Student: A histidine on one of the target's helices has several binder side chains gathered around it. What are these two proteins?

The target sequence: MSAPSLGQHVMVGKLPTTFEVLADQVADAYSVVRQIIPPAVLMLPHTHENEDQVAIVLRGHLGVLVGAREWTVGPGEIAVRPRGLVHSVWNATSEDVEILEITSPGGFEHYFVSMGDLTARDALAQAPQLAAEWRISQSPEIAARLAEQFGVAL

The starting binder: QVQLVESGGGSVQAGGSLRLSCAASGSTFRIFIVGWFRQAPGKEREGVAALRTRIGKTYYADSVKGRFTVSLDNAKNTVYLQMNSLKPEDTALYYCAAPVYLSDKYLDPSEYNYWGQGTQVTVSA

Backbone model:
């Protein structure tokens, strides 16, 4: 597993991901990646124990779940996903959604690098063990509901 | 993969000093903080000191404040624990550790994932 580099591109599952801000630039306060969410893609609903995330939508319209709330976020708008609440995002439209994903505290870029490695090695079956290491719990039952409701898939 | 190796343990009389070393190797770019922990026989592992490696901020358990100092040599990827005015109750197996993620519970051993093998410190009365 190699260090992330600024501007490095990896595939995190189905999501093209670019590293925009690394923790070492900002005293470990946060990190930023840019992600493209293709049409019909759903991110597995999950809960972070240790990270807060903010998505800023650059283009497209992003479906968002936080806790019990579901809504749509458009260009220039922000979705705050605090730790301790289940969250998910999806693209129920026919065009790409592009976001900046801010994660605090910093260091989460290492999770994205690890997911990129698993994706490149066709080893996503190991993703649950990686999530557990980061104390990220997964809610696959919520994924089934969102998939049916919005016509999206993992 | 972060590997941590402690050294510098030994036996000293009360009032003495020791310096422990924690040498880091492997994916050291993942290290945001290094914590020092200790475990005395029959007791739970407890936090002693921690150092935020990029900003140099330090944290200490109340029991060691003023006696222990943590520092970093970036060129050697090595964190030191300088232990002065040692007491018999400082006798323990000392570990350095680093986490997968950064949390604000710097002295909580449950927040750390990569552990060294430990180095014994024995302080005789």
């Amino acid at each position: 597993m190699s260090a992330p580099s600024l501007g490095q591109h990896v595939m995190v599952g189905k999501l093209p991901t670019t590293f925009e801000v690394l923790a070492d630039q900002v005293a470990d306060a946060y990190s930023v990646v840019r992600q493209i969410i293709p049409p019909a893609v759903l991110m597995l609903p999950h809960t972070h124990e240790n990270e807060d995330q903010v998505a800023i939508v650059l283009r497209g319209h992003l479906g968002v779940l936080v806790g019990a709330r579901e809504w749509t976020v458009g260009p220039g708008e922000i979705a705050v996903r605090p730790r301790g609440l289940v969250h998910s995002v999806w693209n129920a439209t026919s065009e790409d959604v592009e976001i900046l994903e801010i994660t605090s505290p910093g260091g989460f870029e290492h999770y994205f690098v690890s997911m990129g490695d698993l994706t490149a090695r066709d080893a996503l079956a190991q993703a649950p063990q990686l999530a557990a290491e980061w104390r990220i719990s997964q809610s696959p039952e919520i994924a089934a509901r969102l998939a049916e409701q919005f016509g999206v898939a993992l | 993969q972060v590997q941590l190796v402690e050294s510098g343990g030994g036996s000293v009389q009360a009032g003495g000093s020791l310096r422990l070393s924690c040498a880091a190797s492997g994916s050291t770019f993942r290290i945001f903080i290094v914590g020092w922990f200790r475990q005395a026989p029959g007791k739970e592992r407890e936090g002693v000191a921690a150092l935020r490696t990029r900003i140099g901020k330090t944290y200490y358990a109340d029991s060691v404040k003023g006696r222990f100092t943590v520092s970093l040599d970036n060129a050697k990827n090595t964190v030191y624990l300088q232990m002065n005015s040692l007491k018999p109750e400082d006798t323990a197996l000392y570990y350095c550790a680093a986490p997968v993620y950064l949390s604000d519970k710097y002295l909580d051993p449950s927040e750390y994932n990569y552990w060294g093998q430990g180095t014994q410190v024995t302080v005789s009365a």

Tutor: The target is a cupin type-2 domain-containing protein from Actinomycetes, and the binder is a nanobody, numbered sequentially rather than by an antibody scheme. That histidine, target His110, meets the binder's CDR1 loop. CDR2 faces target Asp28, and CDR3 lies along target Glu133, Trp134 and Arg135. All structures and binding outcomes here are computed predictions, unsupported by experiment.

Student: Call the best design so far the reference. Its Ser103, in CDR3, only grazes target Asn50. If it acquires Ser103Pro, which way does binding move?

Tutor: Sharply downward, the prediction says. The mutant has no reliable bound arrangement, so there are no new contacts to read. Proline restricts the backbone and may distort the loop.

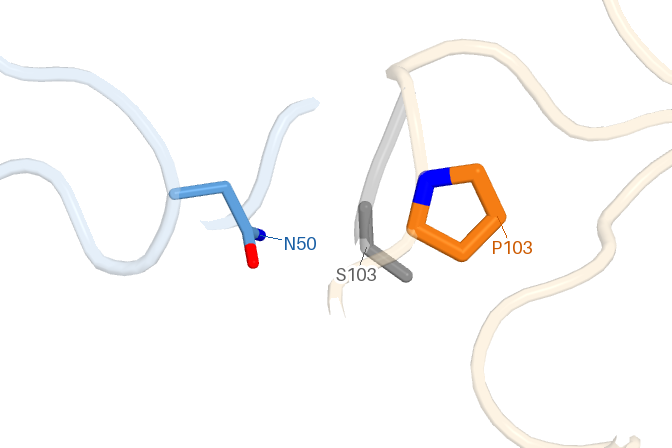
Ser103Pro is overlaid on the reference pose near target Asn50, with the old side chain gray, the new one orange and target residues blue. Throughout, dashed lines are the polar contacts of just the one model drawn; the text follows the consensus of the predictions, so the two can differ.

Student: Binder Tyr101 rests against target Asn50, Trp134 and Arg135, and hydrogen-bonds to that arginine. Does Tyr101Arg push affinity up or down?

Tutor: Predicted affinity goes far down, and the binder cannot be placed with confidence. Plausibly this spot needs a ring, and a positive charge is unwelcome beside target Arg135.

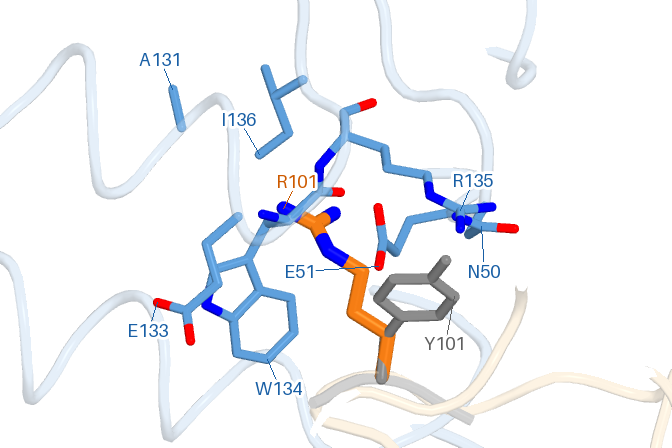
Tyr101Arg is overlaid on the reference pose among target Asn50, Trp134 and Arg135.

Student: In CDR1, Phe29 lies against target Ser2, Ala3, Pro4 and His110. Is the Phe29Trp mutant worse at binding than the reference?

Tutor: No, it is predicted to be better, and it becomes the reference. Tryptophan touches the same residues, and its larger ring probably fills more of the space between the target's N-terminus and His110. Elsewhere, binder Phe32 loses contact with target Asp28, and binder Glu111 no longer sits near the like-charged target Glu49.

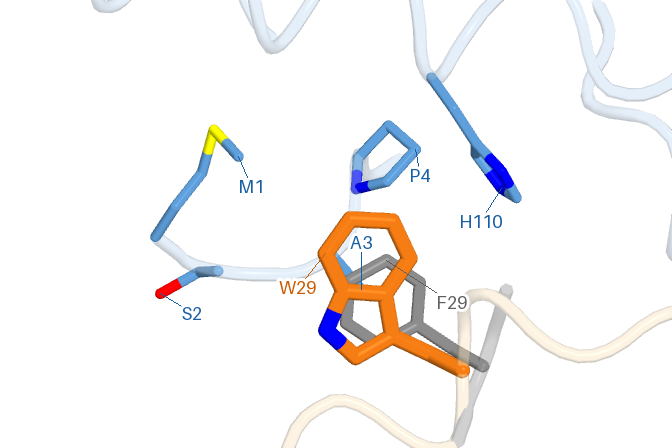
Phe29Trp is shown with target Met1 through Pro4 and His110.

Student: In CDR3, Pro99 has no consistent target contact, while Ser110 hydrogen-bonds through its backbone to target Arg135. Does Pro99Arg with Ser110Leu count as a gain-of-binding mutant?

Tutor: Yes, it gains predicted binding, and both mutations join the reference. Arg99 finds no steady partner either, and Leu110 keeps the backbone bond. The changes appear elsewhere: binder Trp29 adds target Met1 and Val113, and binder Arg30 forms a salt bridge with target Glu133, while binder Arg52 loses its hydrogen bond to the backbone of target Ala27. The binder may settle differently, but neither mutation can be credited alone.

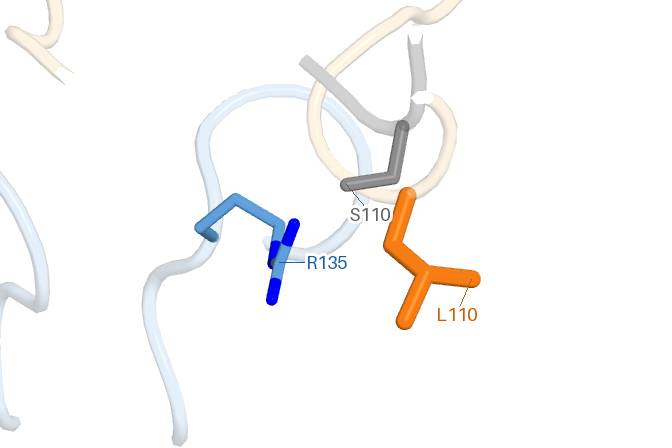
Ser110Leu is shown beside target Arg135.

Student: Binder Trp29 now touches target Met1 through Pro4, His110 and Val113, and Tyr101 keeps its original partners. True or false: Trp29Ser with Tyr101Phe favors binding.

Tutor: False; the pair is expected to disfavor it heavily. Ser29 merely brushes target Ala3 and His110, while Phe101 keeps the ring's packing without the hydrogen bond. Binder Arg54 leaves target Asp24 and bonds to target His110. I suspect the missing tryptophan, though this mutant cannot separate the two mutations.

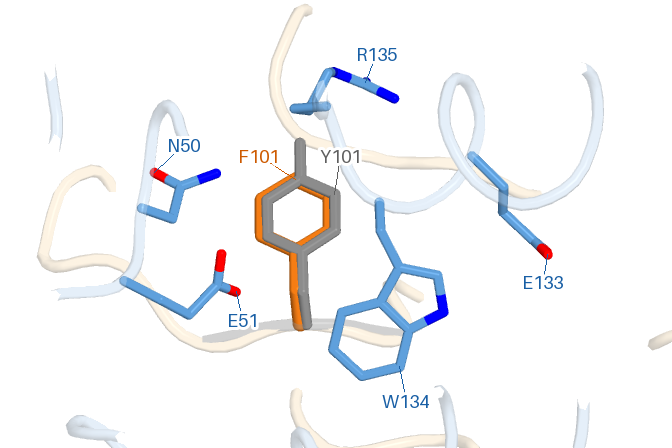
Tyr101Phe, from the double mutant, is shown with target Asn50, Trp134 and Arg135.

Student: Suppose the reference acquires only Tyr101Phe, at the tyrosine bonded to target Arg135. Where does binding go?

Tutor: Probably nowhere; the prediction stays about flat, and the reference keeps tyrosine. Phenylalanine still sits against target Asn50, Trp134 and Arg135, so the hydrogen bond seems dispensable. That points to Trp29Ser as the cause of the previous loss.

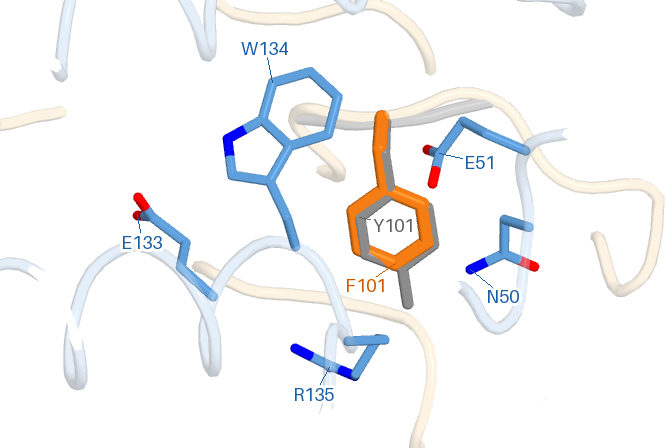
Tyr101Phe alone is shown with target Asn50, Trp134 and Arg135.

Student: What is your opinion of Trp29Phe, at the ring spanning the target's N-terminus, His110 and Val113? Up or down?

Tutor: Down, by a large computed margin. Phenylalanine retains target Met1, Ser2, Ala3 and His110 but loses Pro4 and Val113. Being aromatic is apparently not enough without tryptophan's reach.

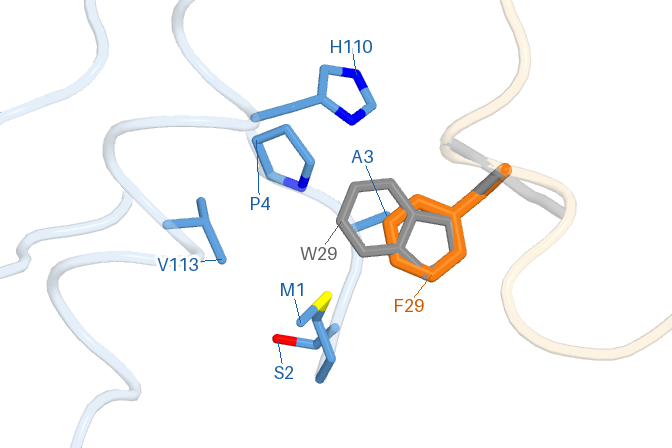
Trp29Phe is shown with target Met1 through Pro4, His110 and Val113.

Student: Binder Ser103 brushes target Asn50, and binder Asn113 hydrogen-bonds to the backbone of target Glu133. Is Ser103Arg with Asn113Ser worse than the reference?

Tutor: Yes, it is predicted to be much worse. Arg103 gains a salt bridge to target Glu49 and leans on target Asn50, but Ser113 has no lasting contact. The lost hydrogen bond may matter, or arginine may strain the loop. Either way, a new salt bridge does not guarantee improvement.

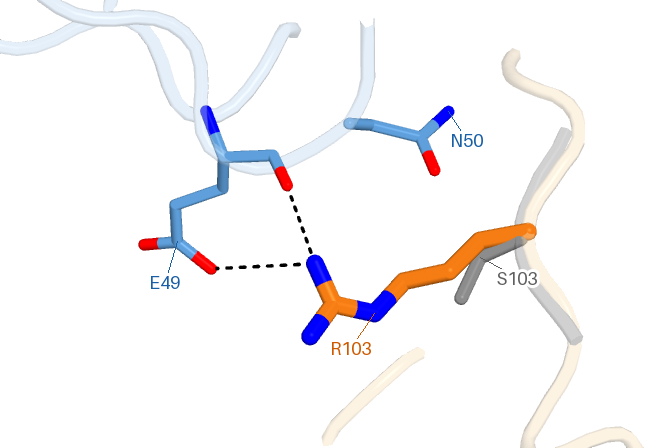
Ser103Arg is shown with target Glu49 and Asn50.

Student: Val100 in CDR3 sits against target Glu133. Should Val100Pro be considered a gain-of-binding mutation?

Tutor: No, it loses a great deal of predicted binding. Yet proline touches target Glu133 and Trp134, binder Tyr114 reaches Glu133 too, and the backbone of binder Trp29 bonds to target His110. These contacts do not explain the loss; proline's backbone constraint might.

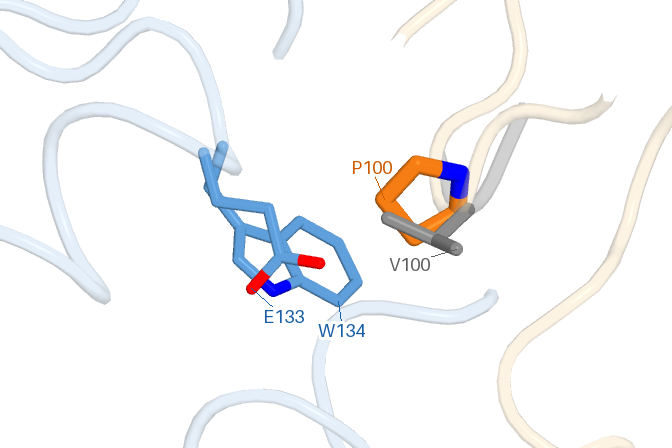
Val100Pro is shown with target Glu133 and Trp134.

Student: In this reference, binder Glu111 is again near target Glu49, and Trp29 lies between the target's N-terminus and helix. True or false: Trp29Phe with Glu111Leu favors binding.

Tutor: False; modelled binding weakens. Leu111 removes the like-charge pairing and rests on target Arg135, which loses its hydrogen bond to binder Tyr101. Binder Ser103 now bonds to target Asn50. But Phe29 misses target Met1, Pro4 and Val113, the likely cost given how Trp29Phe fares alone.

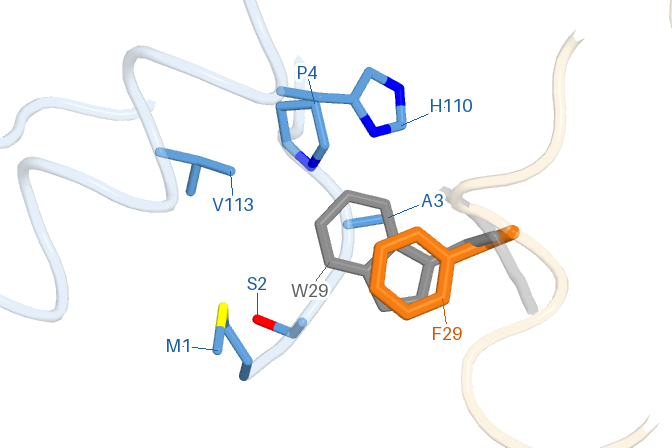
Trp29Phe, from the double mutant, is shown with target Met1 through Pro4, His110 and Val113.

Student: Binder Phe32 touches target Asp28, Gly107 and His110, and binder Leu102 touches target Asp28 and Pro105. With Phe32Tyr and Leu102Trp together, which direction does binding take?

Tutor: Steeply downward, by prediction, and no dependable pose emerges. Both mutations add bulk near target Asp28, so crowding is plausible, but neither can be singled out.

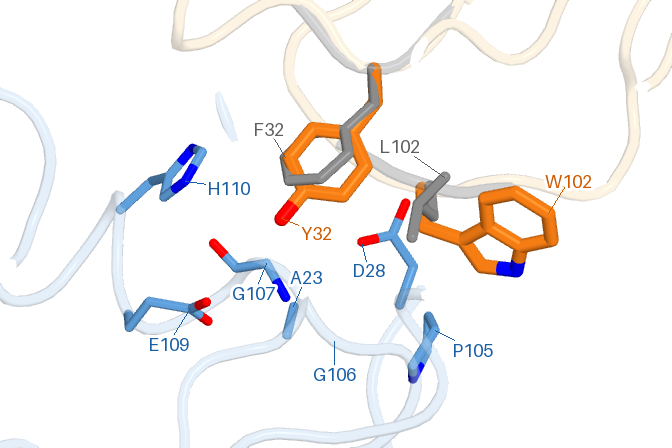
Phe32Tyr and Leu102Trp are overlaid on the reference pose near target Asp28, Pro105, Gly107 and His110.

Student: Does Glu111Leu alone, replacing the glutamate near target Glu49, raise or lower affinity?

Tutor: Neither, it seems; computed binding is about equal, and the reference stands. Leucine again rests on target Arg135, binder Ser103 bonds to target Asn50, and binder Leu102 reaches target Gly106, while Tyr101 loses its hydrogen bond. Gains and losses may cancel. This supports blaming Trp29Phe when the two are paired.

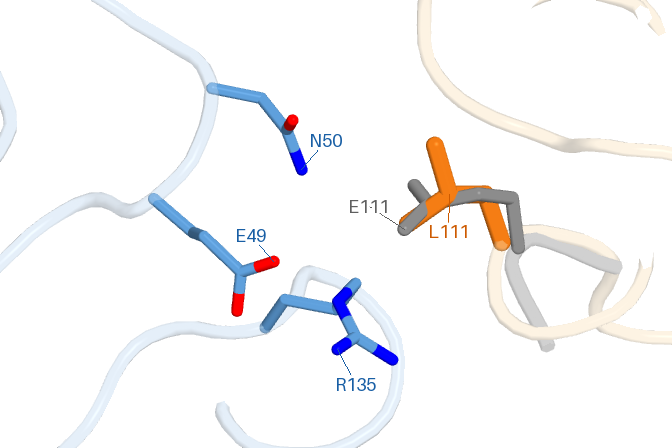
Glu111Leu is shown with target Glu49, Asn50 and Arg135.

Student: Take Phe32Tyr with Ser103Thr, changing the ring beside target Asp28, Gly107 and His110 and the serine skimming target Asn50. Is that mutant worse than the reference?

Tutor: Yes, far worse in the prediction, with no trustworthy placement. Both mutants carrying Tyr32 fare badly, hinting that its hydroxyl is poorly accommodated, though each has another mutation that could be responsible.

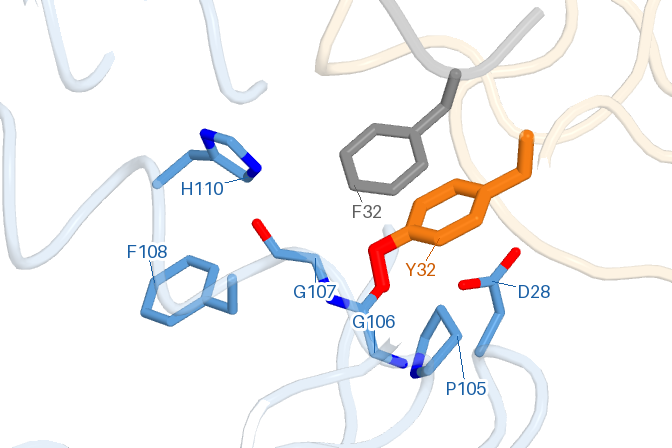
Phe32Tyr is shown with target Asp28, Pro105, Gly107 and His110.

Student: Trp29Leu keeps a hydrophobic side chain where tryptophan meets the target's N-terminus, His110 and Val113. Is it a gain-of-binding mutation?

Tutor: No, the expected loss is large. Like serine, leucine makes only glancing contact with target Ala3 and His110. The site seems to need a broad, flat surface, which leucine cannot supply.

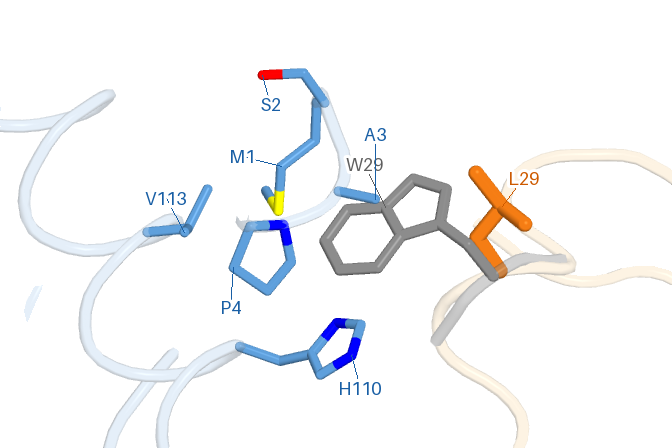
Trp29Leu is shown with target Met1 through Pro4, His110 and Val113.

Student: True or false: Phe32Ala, replacing the ring against target Asp28, Gly107 and His110, favors binding.

Tutor: True, as predicted, and this mutant becomes the reference. Ala32 has no regular target contact, but binder Ile55 gains target Asp28, binder Val100 gains target Trp134, and binder Tyr114 gains target Glu133. Binder Arg54 gives up target Asp24. Removing the ring may let the surrounding loops sit closer, which also fits the poor showing of the tyrosine mutants.

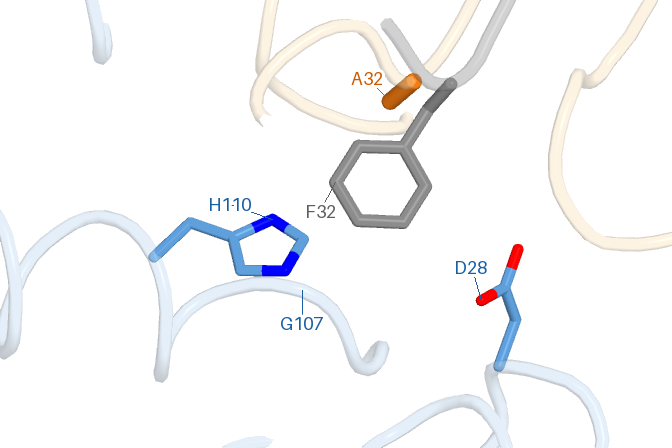
Phe32Ala is shown with target Asp28, Gly107 and His110.

Student: Binder Arg30 forms a salt bridge with target Glu133. If the reference acquires Arg30Ile, where does binding move?

Tutor: Downward, according to the prediction, so arginine stays. Isoleucine only skims target Met1, His110 and Glu133, probably too little to replace the charge pairing.

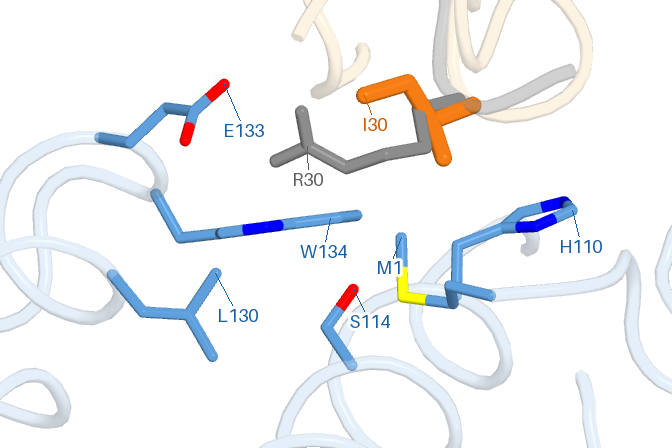
Arg30Ile is shown with target Met1, His110 and Glu133.

Student: Which design comes out best overall?

Tutor: The one carrying Phe29Trp, Phe32Ala, Pro99Arg and Ser110Leu. It is predicted to bind far better than the start, with a confidently modelled interface.

Its sequence: QVQLVESGGGSVQAGGSLRLSCAASGSTWRIAIVGWFRQAPGKEREGVAALRTRIGKTYYADSVKGRFTVSLDNAKNTVYLQMNSLKPEDTALYYCAARVYLSDKYLDPLEYNYWGQGTQVTVSA

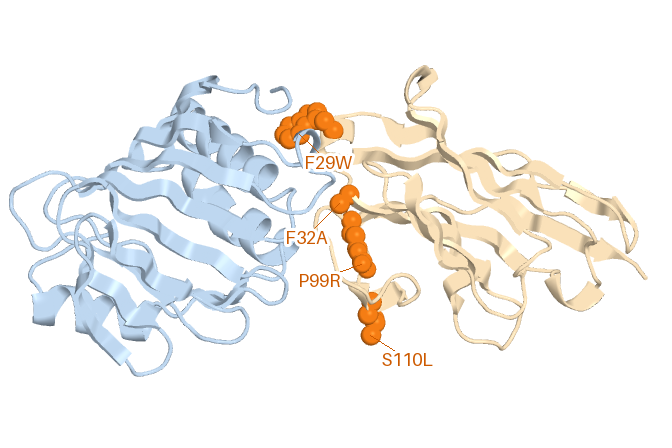
The final complex is shown with the target pale blue, the binder pale orange and the side chains that differ from the start as orange spheres.

Student: So what does this target want from a binder?

Tutor: In CDR1, the predictions favor tryptophan at 29, spanning the target's N-terminus, His110 and Val113; arginine at 30, paired with target Glu133; and a small residue at 32. In CDR2, Arg52 and Arg54 form salt bridges with target Asp28 and Ile55 packs alongside, though no mutant tests them.

In CDR3, they favor valine at 100 and an aromatic ring at 101, hydroxyl optional, around target Trp134. Binder Leu102 covers target Asp28 and Pro105, and binder Tyr114 hydrogen-bonds to target Glu133. Target Arg135 takes a backbone hydrogen bond from binder Leu110 and a salt bridge from binder Glu111, although leucine at 111 does about as well in an earlier reference. Arg99 and Leu110 are supported only as a pair.

The predictions argue against smaller side chains at binder position 29, isoleucine at 30, arginine at 101 and proline at 100 or 103. Less certainly, since the evidence comes from double mutants, they discourage added bulk at 32, 102 or 103 and the loss of binder Asn113.